# Designing a nanobody against the ribonuclease P protein

The target is the bacterial ribonuclease P protein component: MKSIYRLKKNYQYNYVYKHSQSVADNYFVLLYTKSNVKQTKFGFSVSKKFGHAVQRNRIRRQMKAAVSGLIDEVKCGYNAIFIPRKSEPYDYATIVDSFRKLLARAEMLQ

The starting nanobody, numbered sequentially along its chain: EVQLVESGGGLVQAGGSLRLSCVASGISSNLLLAAWYRQPPGNERDWVATILPRNTDYADSVKGRFTVSRDNAKNTLYLQMNSLEPEDTATYYCWDILKSIWGQGTLVTVSS

Co-folded model of the target and the binder:
């Protein structure tokens, strides 16, 4: 995923945690808020309780890939964070389907 | 170590009300980002509601009937459930979103 679409700094994550709205399903929580930066940026928050480092890195890569595939459909002007609920392996199609549905419910799709 | 304990479940007739509690205890216990999920018998856990520092969000199936609230002094999250229906029968869990910690659950049974 291109760096311009990423939330990277801790203060950016903390701002979203404190000021966001949410939508959720059985697989993910999406936190989102409007920003004054035109480019929408995504963060990914994976707890250490999710699993070992390999499992955490795998879900992060899957989430980044899912967002990259959807980015052209996403409205500008948001900061958002996806948080996985389950600690079990995810099917990639389930991730993409969940992300699309959550973004639609957040009114973040064009 | 953070622990979450749900309580307040029980048997109630359709149309009735219950209030569930989720008490967080332990070092760095923080319910600022929390959610309620429920698991109907023989099914997966379904999202019910999310509580954030400034917002709450609800599943469509519970909007207008369920309300989340918190008491920061007691480190307690509440779920007020009104106009209960038999399909609300489930074990209810609270979840610390960032730490990914679950409570043990409290059973709610709604009879017709």
């Amino acid at each position: 995923m291109k760096s311009i679409y990423r939330l990277k700094k801790n203060y950016q994550y903390n701002y979203v945690y404190k000021h966001s709205q949410s939508v959720a399903d059985n697989y993910f929580v999406l936190l989102y808020t409007k920003s004054n930066v035109k480019q929408t940026k995504f963060g990914f928050s994976v707890s250490k309780k999710f699993g070992h480092a390999v499992q955490r890195n795998r879900i992060r890569r899957q989430m980044k890939a899912a967002v990259s595939g959807l980015i052209d459909e996403v409205k500008c002007g948001y900061n958002a964070i996806f948080i996985p609920r389950k600690s079990e392996p995810y099917d990639y199609a389930t991730i993409v389907d969940s992300f699309r549905k959550l973004l639609a419910r957040a009114e973040m799709l064009q | 170590e953070v622990q979450l304990v749900e309580s307040g479940g029980g048997l109630v007739q359709a149309g009735g009300s219950l209030r569930l509690s989720c008490v967080a205890s332990g070092i760095s216990s923080n319910l600022l980002l929390a959610a309620w999920y429920r698991q109907p018998p023989g099914n997966e856990r379904d999202w019910v509601a999310t509580i954030l520092p400034r917002n709450t969000d609800y599943a469509d199936s519970v909007k207008g009937r369920f309300t989340v609230s918190r008491d920061n002094a007691k480190n307690t999250l509440y779920l007020q459930m009104n106009s209960l229906e038999p399909e609300d029968t489930a074990t209810y869990y609270c979840w610390d979103i960032l730490k990914s910690i679950w409570g043990q659950g409290t059973l709610v049974t709604v009879s017709s």

Every structure and every effect on binding described here comes from computation, not experiment.

## Round 1

Problem: Is the L52I, P53T variant predicted to bind better than, worse than, or the same as the template, meaning the best design so far?

Solution: Worse, so the starting design remains the template. In CDR2, L52 rests on target Q21, S22 and L31, while I52 trades L31 for S20. P53 lies against target K18, and T53 hydrogen-bonds to that residue's backbone. Binder D57 gains a salt bridge to target R105. These contacts do not clearly explain the decline.

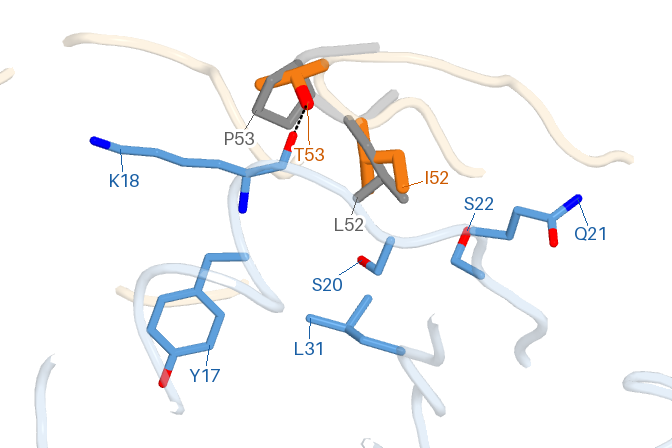
L52I and P53T near target K18, S22 and L31, with old side chains gray, new ones orange and target residues blue. These views use one predicted model apiece and draw its polar contacts as dashes; the discussion ignores those that don't recur across predictions.

## Round 2

Problem: What is the predicted binding consequence of L33K, P53L and S100G?

Solution: Greatly reduced binding, with no reliable placement on the target. In the template, CDR1's L33 touches target Y17, P53 meets target K18, and CDR3's S100 grazes target S47, K49 and R85. Burying a lysine could be costly, but three simultaneous changes obscure the cause.

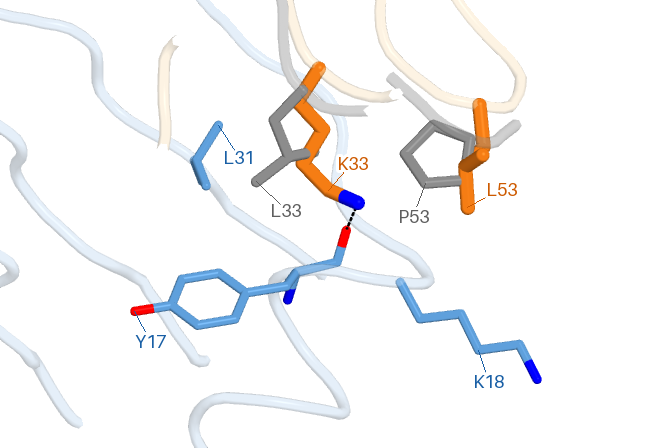
L33K and P53L beside target Y17, K18 and L31.

## Round 3

Problem: How do T50I, N55I and S100G affect the modelled bound state?

Solution: It is strongly destabilised, and no dependable complex emerges. In CDR2, T50 lies against target S22 and N55 hydrogen-bonds to the target's S20 backbone. Isoleucine's side chain cannot form that bond, though the other changes may also matter.

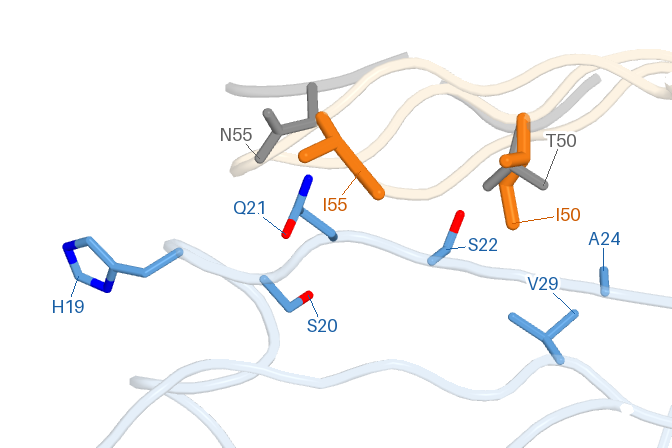
N55I and T50I laid onto the earlier design's pose, near target S20, Q21 and S22.

## Round 4

Problem: Should L33H, L52N and S100N bind better than, worse than, or the same as the template?

Solution: Better, by prediction, and this becomes the template. Where L33 only touched target Y17, H33 hydrogen-bonds to its backbone and reaches target L31. N52 gives up leucine's contact with L31 but bonds to target S22. N100 turns a glancing contact into a hydrogen bond with target S47. Binder N55 and K99 lose bonds, yet the three new polar partners plausibly outweigh that together.

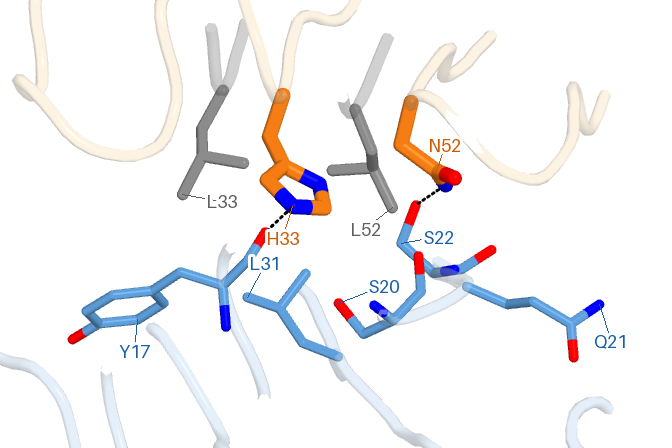
L52N and L33H among target Y17, Q21, S22 and L31.

## Round 5

Problem: What do L32V, N55D and I97F mean for predicted binding?

Solution: It is greatly reduced. Position 32 in CDR1 stays marginal. D55 bonds to target Q21 instead of the S22 backbone. In CDR3, I97 covers target V29 and I83, whereas F97 meets S22, A24 and V29. Framework Y37 and E44 lose their hold on target D25, R85 and K86, suggesting that the whole nanobody shifts.

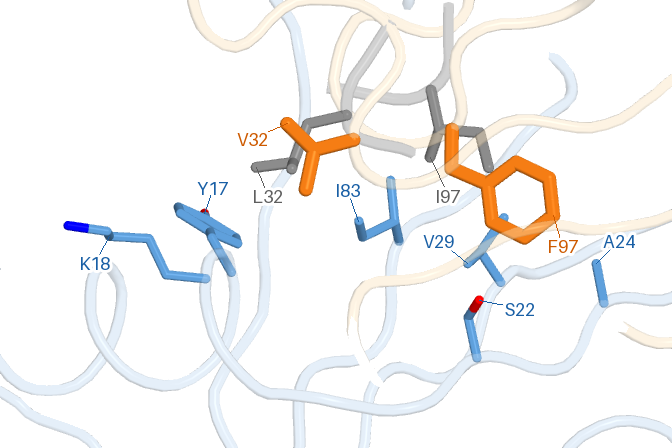
I97F and L32V with target Y17, A24, V29 and I83.

## Round 6

Problem: How would you characterise the impact of N52Y, P53Q and L98W on the computed bound state?

Solution: It is severely destabilised, leaving no credible arrangement. N52 bonds to target S22, P53 skims target K18, and CDR3's L98 leans on target Y17. All three replacements are larger, so crowding is a reasonable guess.

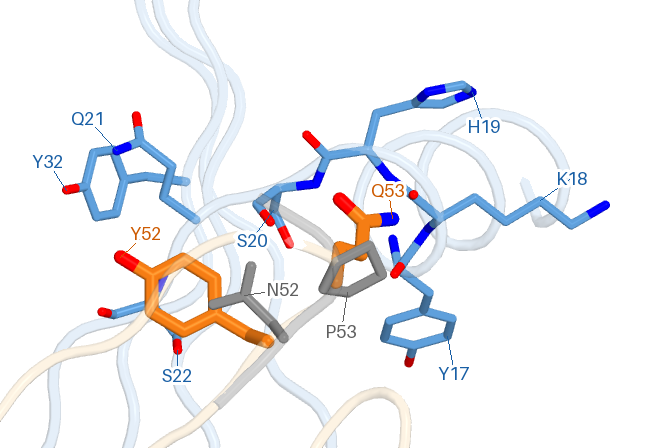
N52Y and P53Q laid onto the earlier design's pose, near target K18, Q21 and S22.

## Round 7

Problem: Is predicted binding better, worse or the same with L31I, A34M and D57N?

Solution: Far worse. CDR1 positions 31 and 34 make no lasting target contact before or after. In CDR2, D57 pairs with target R105, while N57 finds no steady partner. Framework contacts with target D25, R85 and K86 also disappear. The CDR1 changes might act indirectly, so the lost salt bridge need not be the cause.

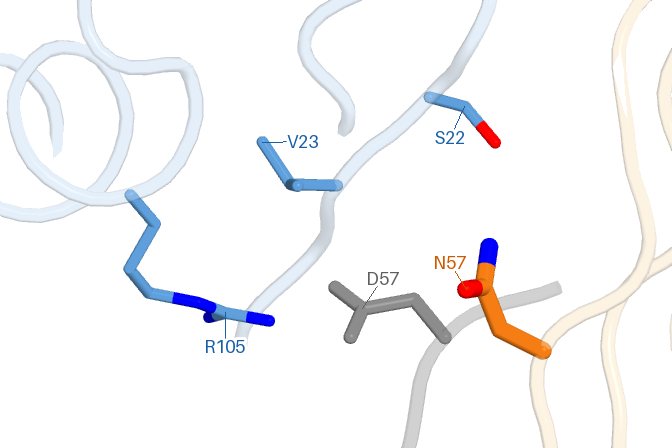
D57N near target S22, V23 and R105.

## Round 8

Problem: Can you summarise the expected binding consequence of H33E, N55D and D57N?

Solution: Binding is sharply reduced, and the model cannot settle on a complex. The template's H33 and N55 bond to the target backbone at Y17 and S22, and D57 pairs with target R105. Carboxylates normally cannot donate hydrogen bonds, which may make E33 and D55 poor substitutes.

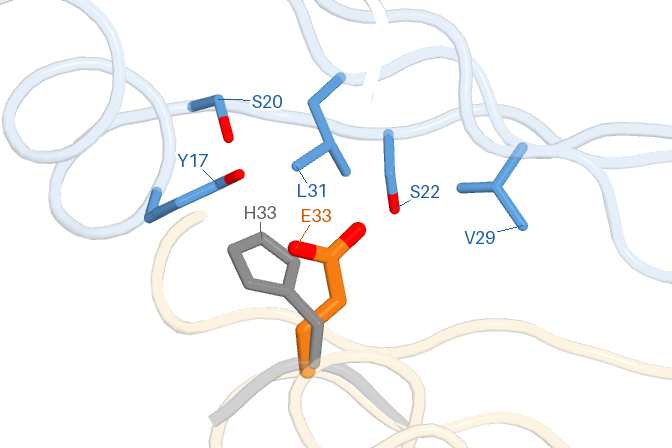
H33E laid onto the earlier design's pose, near target Y17, S22 and L31.

## Round 9

Problem: What happens to the modelled bound state with L32T, R54A and L98G?

Solution: It is strongly destabilised, with no trustworthy placement. L32 contributes little, but CDR2's R54 stretches along target H19, S20 and Q21, and L98 covers target Y17. Alanine and glycine probably remove too much contact surface.

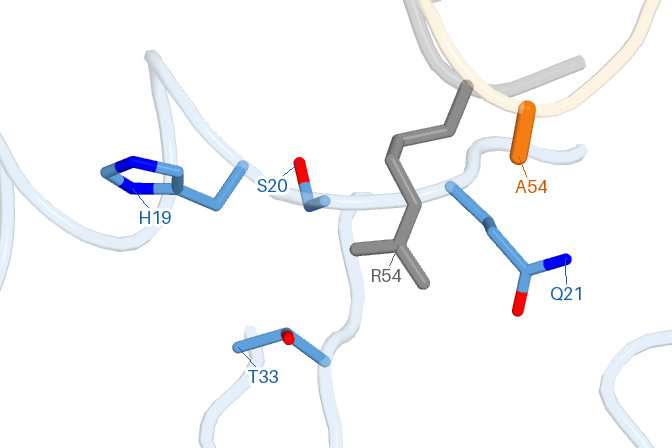
R54A beside target H19, S20 and Q21.

## Round 10

Problem: Does the D57G, N100T variant bind better, worse or the same in the prediction?

Solution: Far worse, and its position on the target is uncertain. Glycine cannot reproduce D57's salt bridge to target R105, and the shorter threonine may miss N100's bond to target S47. Their effects cannot be separated.

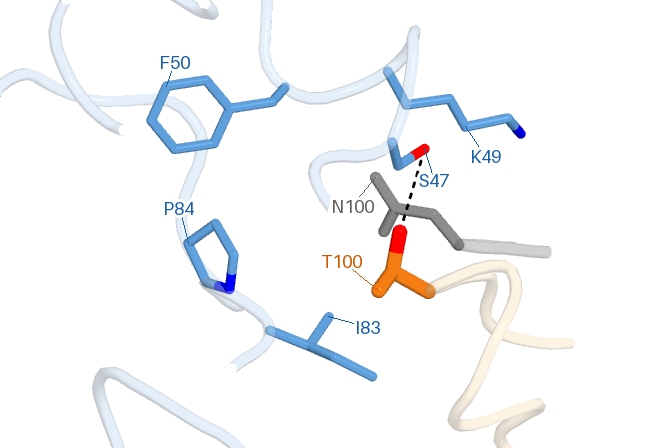
N100T near target S47, K49 and F50.

## Round 11

Problem: What is the computed binding consequence of L32E and N52T?

Solution: Enhanced binding, making this the template. L32 grazes target Y17 and K18, while E32 has no stable contact. T52 keeps N52's bond to target S22, nestles against that residue and adds a bond to the S20 backbone. Binder H33 and P53 close on target Y17 and K18, and binder R54 pairs backbone to backbone with target S20. Compact threonine may seat CDR2 more snugly, although E32 could help indirectly.

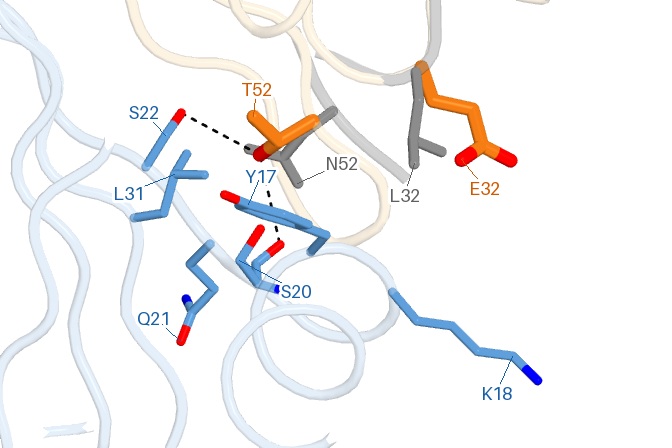
N52T and L32E with target Y17, K18, S20 and S22.

## Round 12

Problem: How do L98G and I101V bear on the predicted bound state?

Solution: It is greatly destabilised. G98 retains only a trace of leucine's contact with target Y17, and V101, also in CDR3, loses I101's light touch on target K49. CDR2 contacts with target K18, S20 and S22 loosen too. Losing leucine's bulk and adding glycine's flexibility may unsettle the fit.

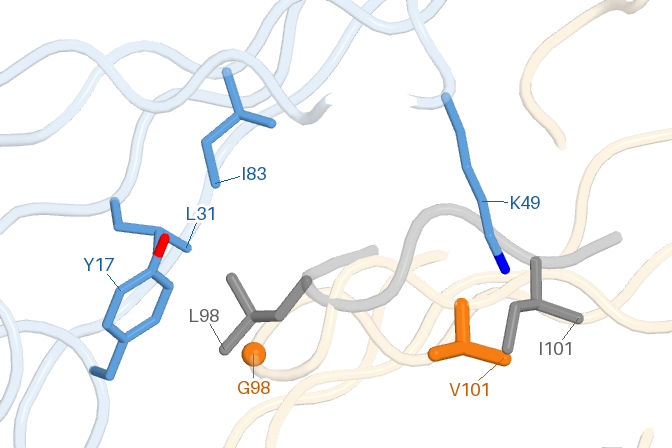
L98G and I101V near target Y17, K49 and I83.

## Round 13

Problem: Is the S29A, D57N, N100Y variant expected to bind better than, worse than, or the same as the template?

Solution: Better, and it is carried forward. CDR1 position 29 has no steady contact either way. N57 exchanges the salt bridge with target R105 for a bond to the target's S22 backbone. N100 meets target S47 and K49, whereas Y100 spreads across S47, K49, F50 and R85 and hydrogen-bonds to the R85 and S87 backbone. A broad ring with a polar tip seems well matched here, though its share is not isolated. D57N also appears in two losing variants, so context matters.

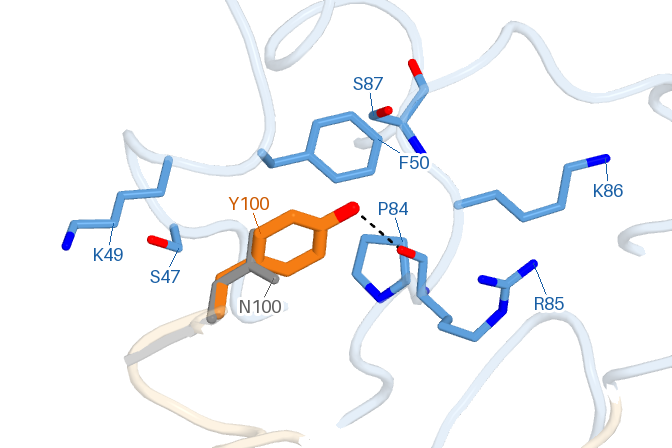
N100Y among target S47, K49, F50, R85 and S87.

## Round 14

Problem: What follows for predicted binding from I97F and L98F?

Solution: Reduced binding. F97 keeps isoleucine's contacts with target V29 and I83 and adds L31, while F98 still meets target Y17. However, binder H33 loses target L31, Y100 its bond to target S87, and I101 target K49. The rings may displace their neighbours.

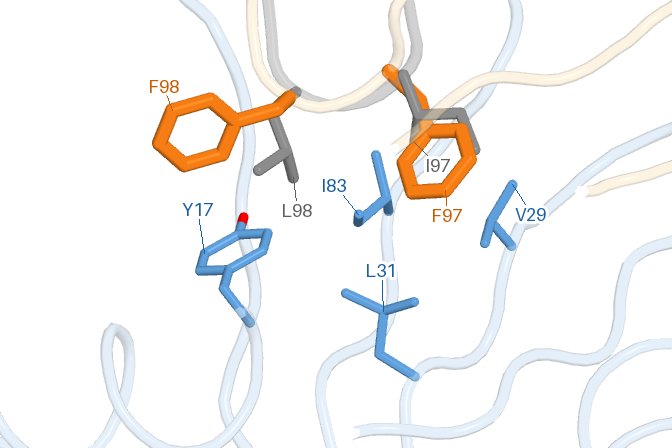
I97F and L98F against target Y17, V29, L31 and I83.

## Round 15

Problem: What is the impact of R54N, Y100Q and I101D on the computed bound state?

Solution: It is heavily destabilised, with no convincing complex. The changes remove R54's long reach over target H19 to Q21, Y100's ring and I101's nonpolar contact with target K49. An acid near that lysine apparently cannot compensate.

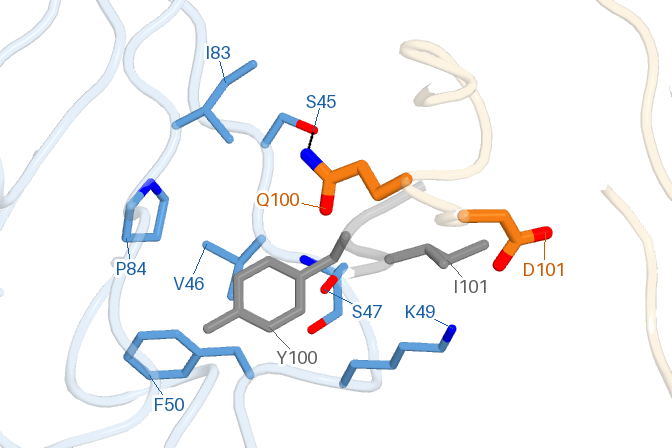
Y100Q and I101D near target S47, K49 and F50.

## Round 16

Problem: With H33L, R54T and L98Y, is modelled binding better, worse or the same?

Solution: Far worse. L33 still touches target Y17 and L31 but lacks histidine's hydrogen bond. T54 keeps target H19 and a bond to S20 but loses Q21. Y98 stays on target Y17. Binder T52 and Y100 switch partners, leaving their bonds to target S22 and R85, so several disturbances probably combine.

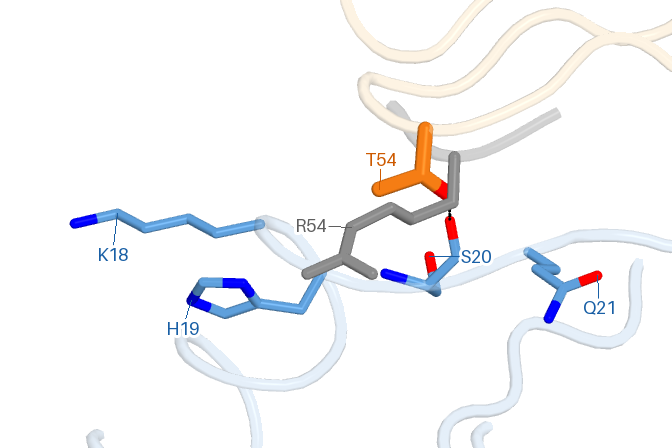
R54T beside target H19, S20 and Q21.

## Round 17

Problem: How would you summarise the predicted binding consequence of P53D and W95L?

Solution: Greatly reduced binding, without a reliable docking position. P53 rests on target K18, and CDR3's W95 spans target V29 and R85. Leucine may be too small to bridge them, and aspartate lacks proline's rigidity.

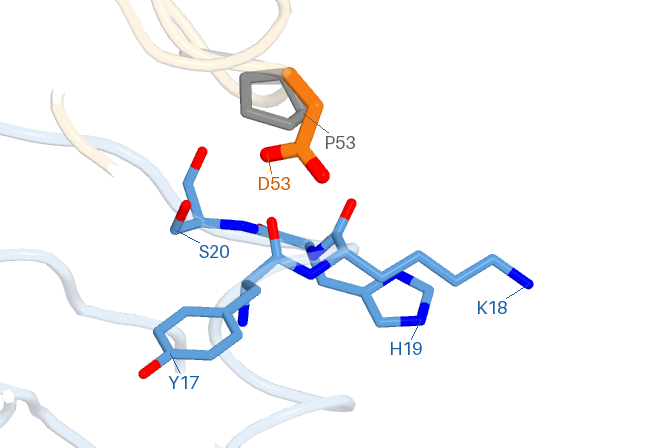
P53D laid onto the earlier design's pose, near target Y17, K18 and H19.

## Round 18

Problem: How does the modelled bound state respond to T52S, P53T and N57L?

Solution: It is strongly destabilised. S52 bonds to the target's S20 backbone instead of S22. T53 keeps proline's contact with target K18 and adds a bond to the Y17 backbone. L57 touches target V23 but gives up N57's bond to S22. Releasing S22 at two points is a plausible cause.

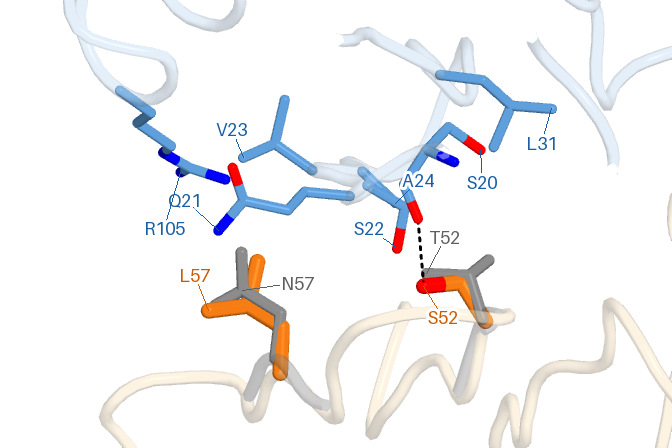
T52S and N57L near target S20, S22 and V23.

## Round 19

Problem: Is the T50F, I97N, L98Y variant predicted to bind better than, worse than, or the same as the template?

Solution: Far worse, with no dependable placement. T50 only brushes target S22 and A24, but may leave no room for a ring. N97 would put a polar amide against target V29 and I83, and Y98 adds bulk beside target Y17. Any of these could contribute.

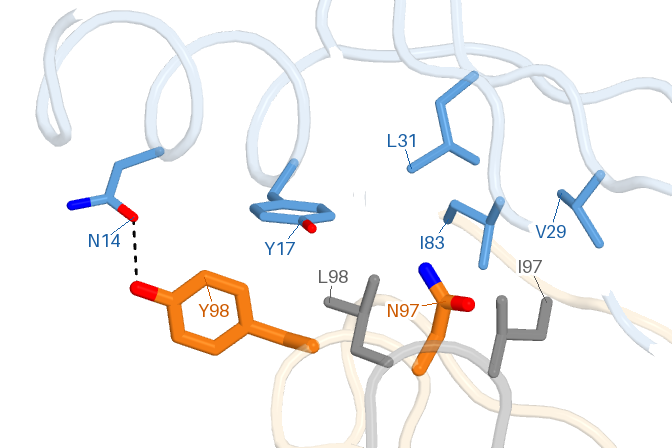
L98Y and I97N with target Y17, V29 and I83.

## What this target wants

The best design comes from round 13. It carries S29A, L32E, L33H, L52T, D57N and S100Y, and is predicted to bind far better than the start, with a confidently modelled interface.

Its sequence is: EVQLVESGGGLVQAGGSLRLSCVASGISANLEHAAWYRQPPGNERDWVATITPRNTNYADSVKGRFTVSRDNAKNTLYLQMNSLEPEDTATYYCWDILKYIWGQGTLVTVSS

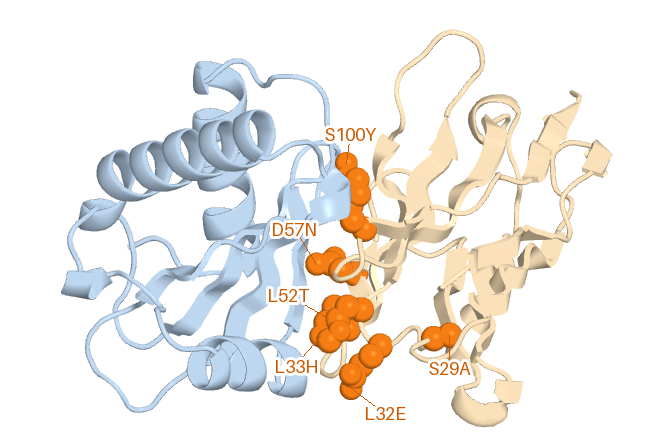
The final complex, with the target pale blue, the binder pale orange and side chains that differ from the start as orange spheres.

Along target Y17 to S22, the predictions favor hydrogen-bonding partners: binder H33, a compact T52, and N55 and N57, supported by a rigid P53 and a long R54. In CDR3 they favor W95 across target V29 and R85, aliphatic I97 and L98 against target V29, I83 and Y17, and a tyrosine at 100 between target F50 and R85. Framework Y37, E44, D46, W47 and W102 hold target A24 to N26, R85 and K86, although no round tests them.

The predictions disfavor rings at binder 97 or 98, glycine at 98, shortening R54, and replacing P53 or N55. Because every round combines changes, these preferences are inferences rather than isolated effects.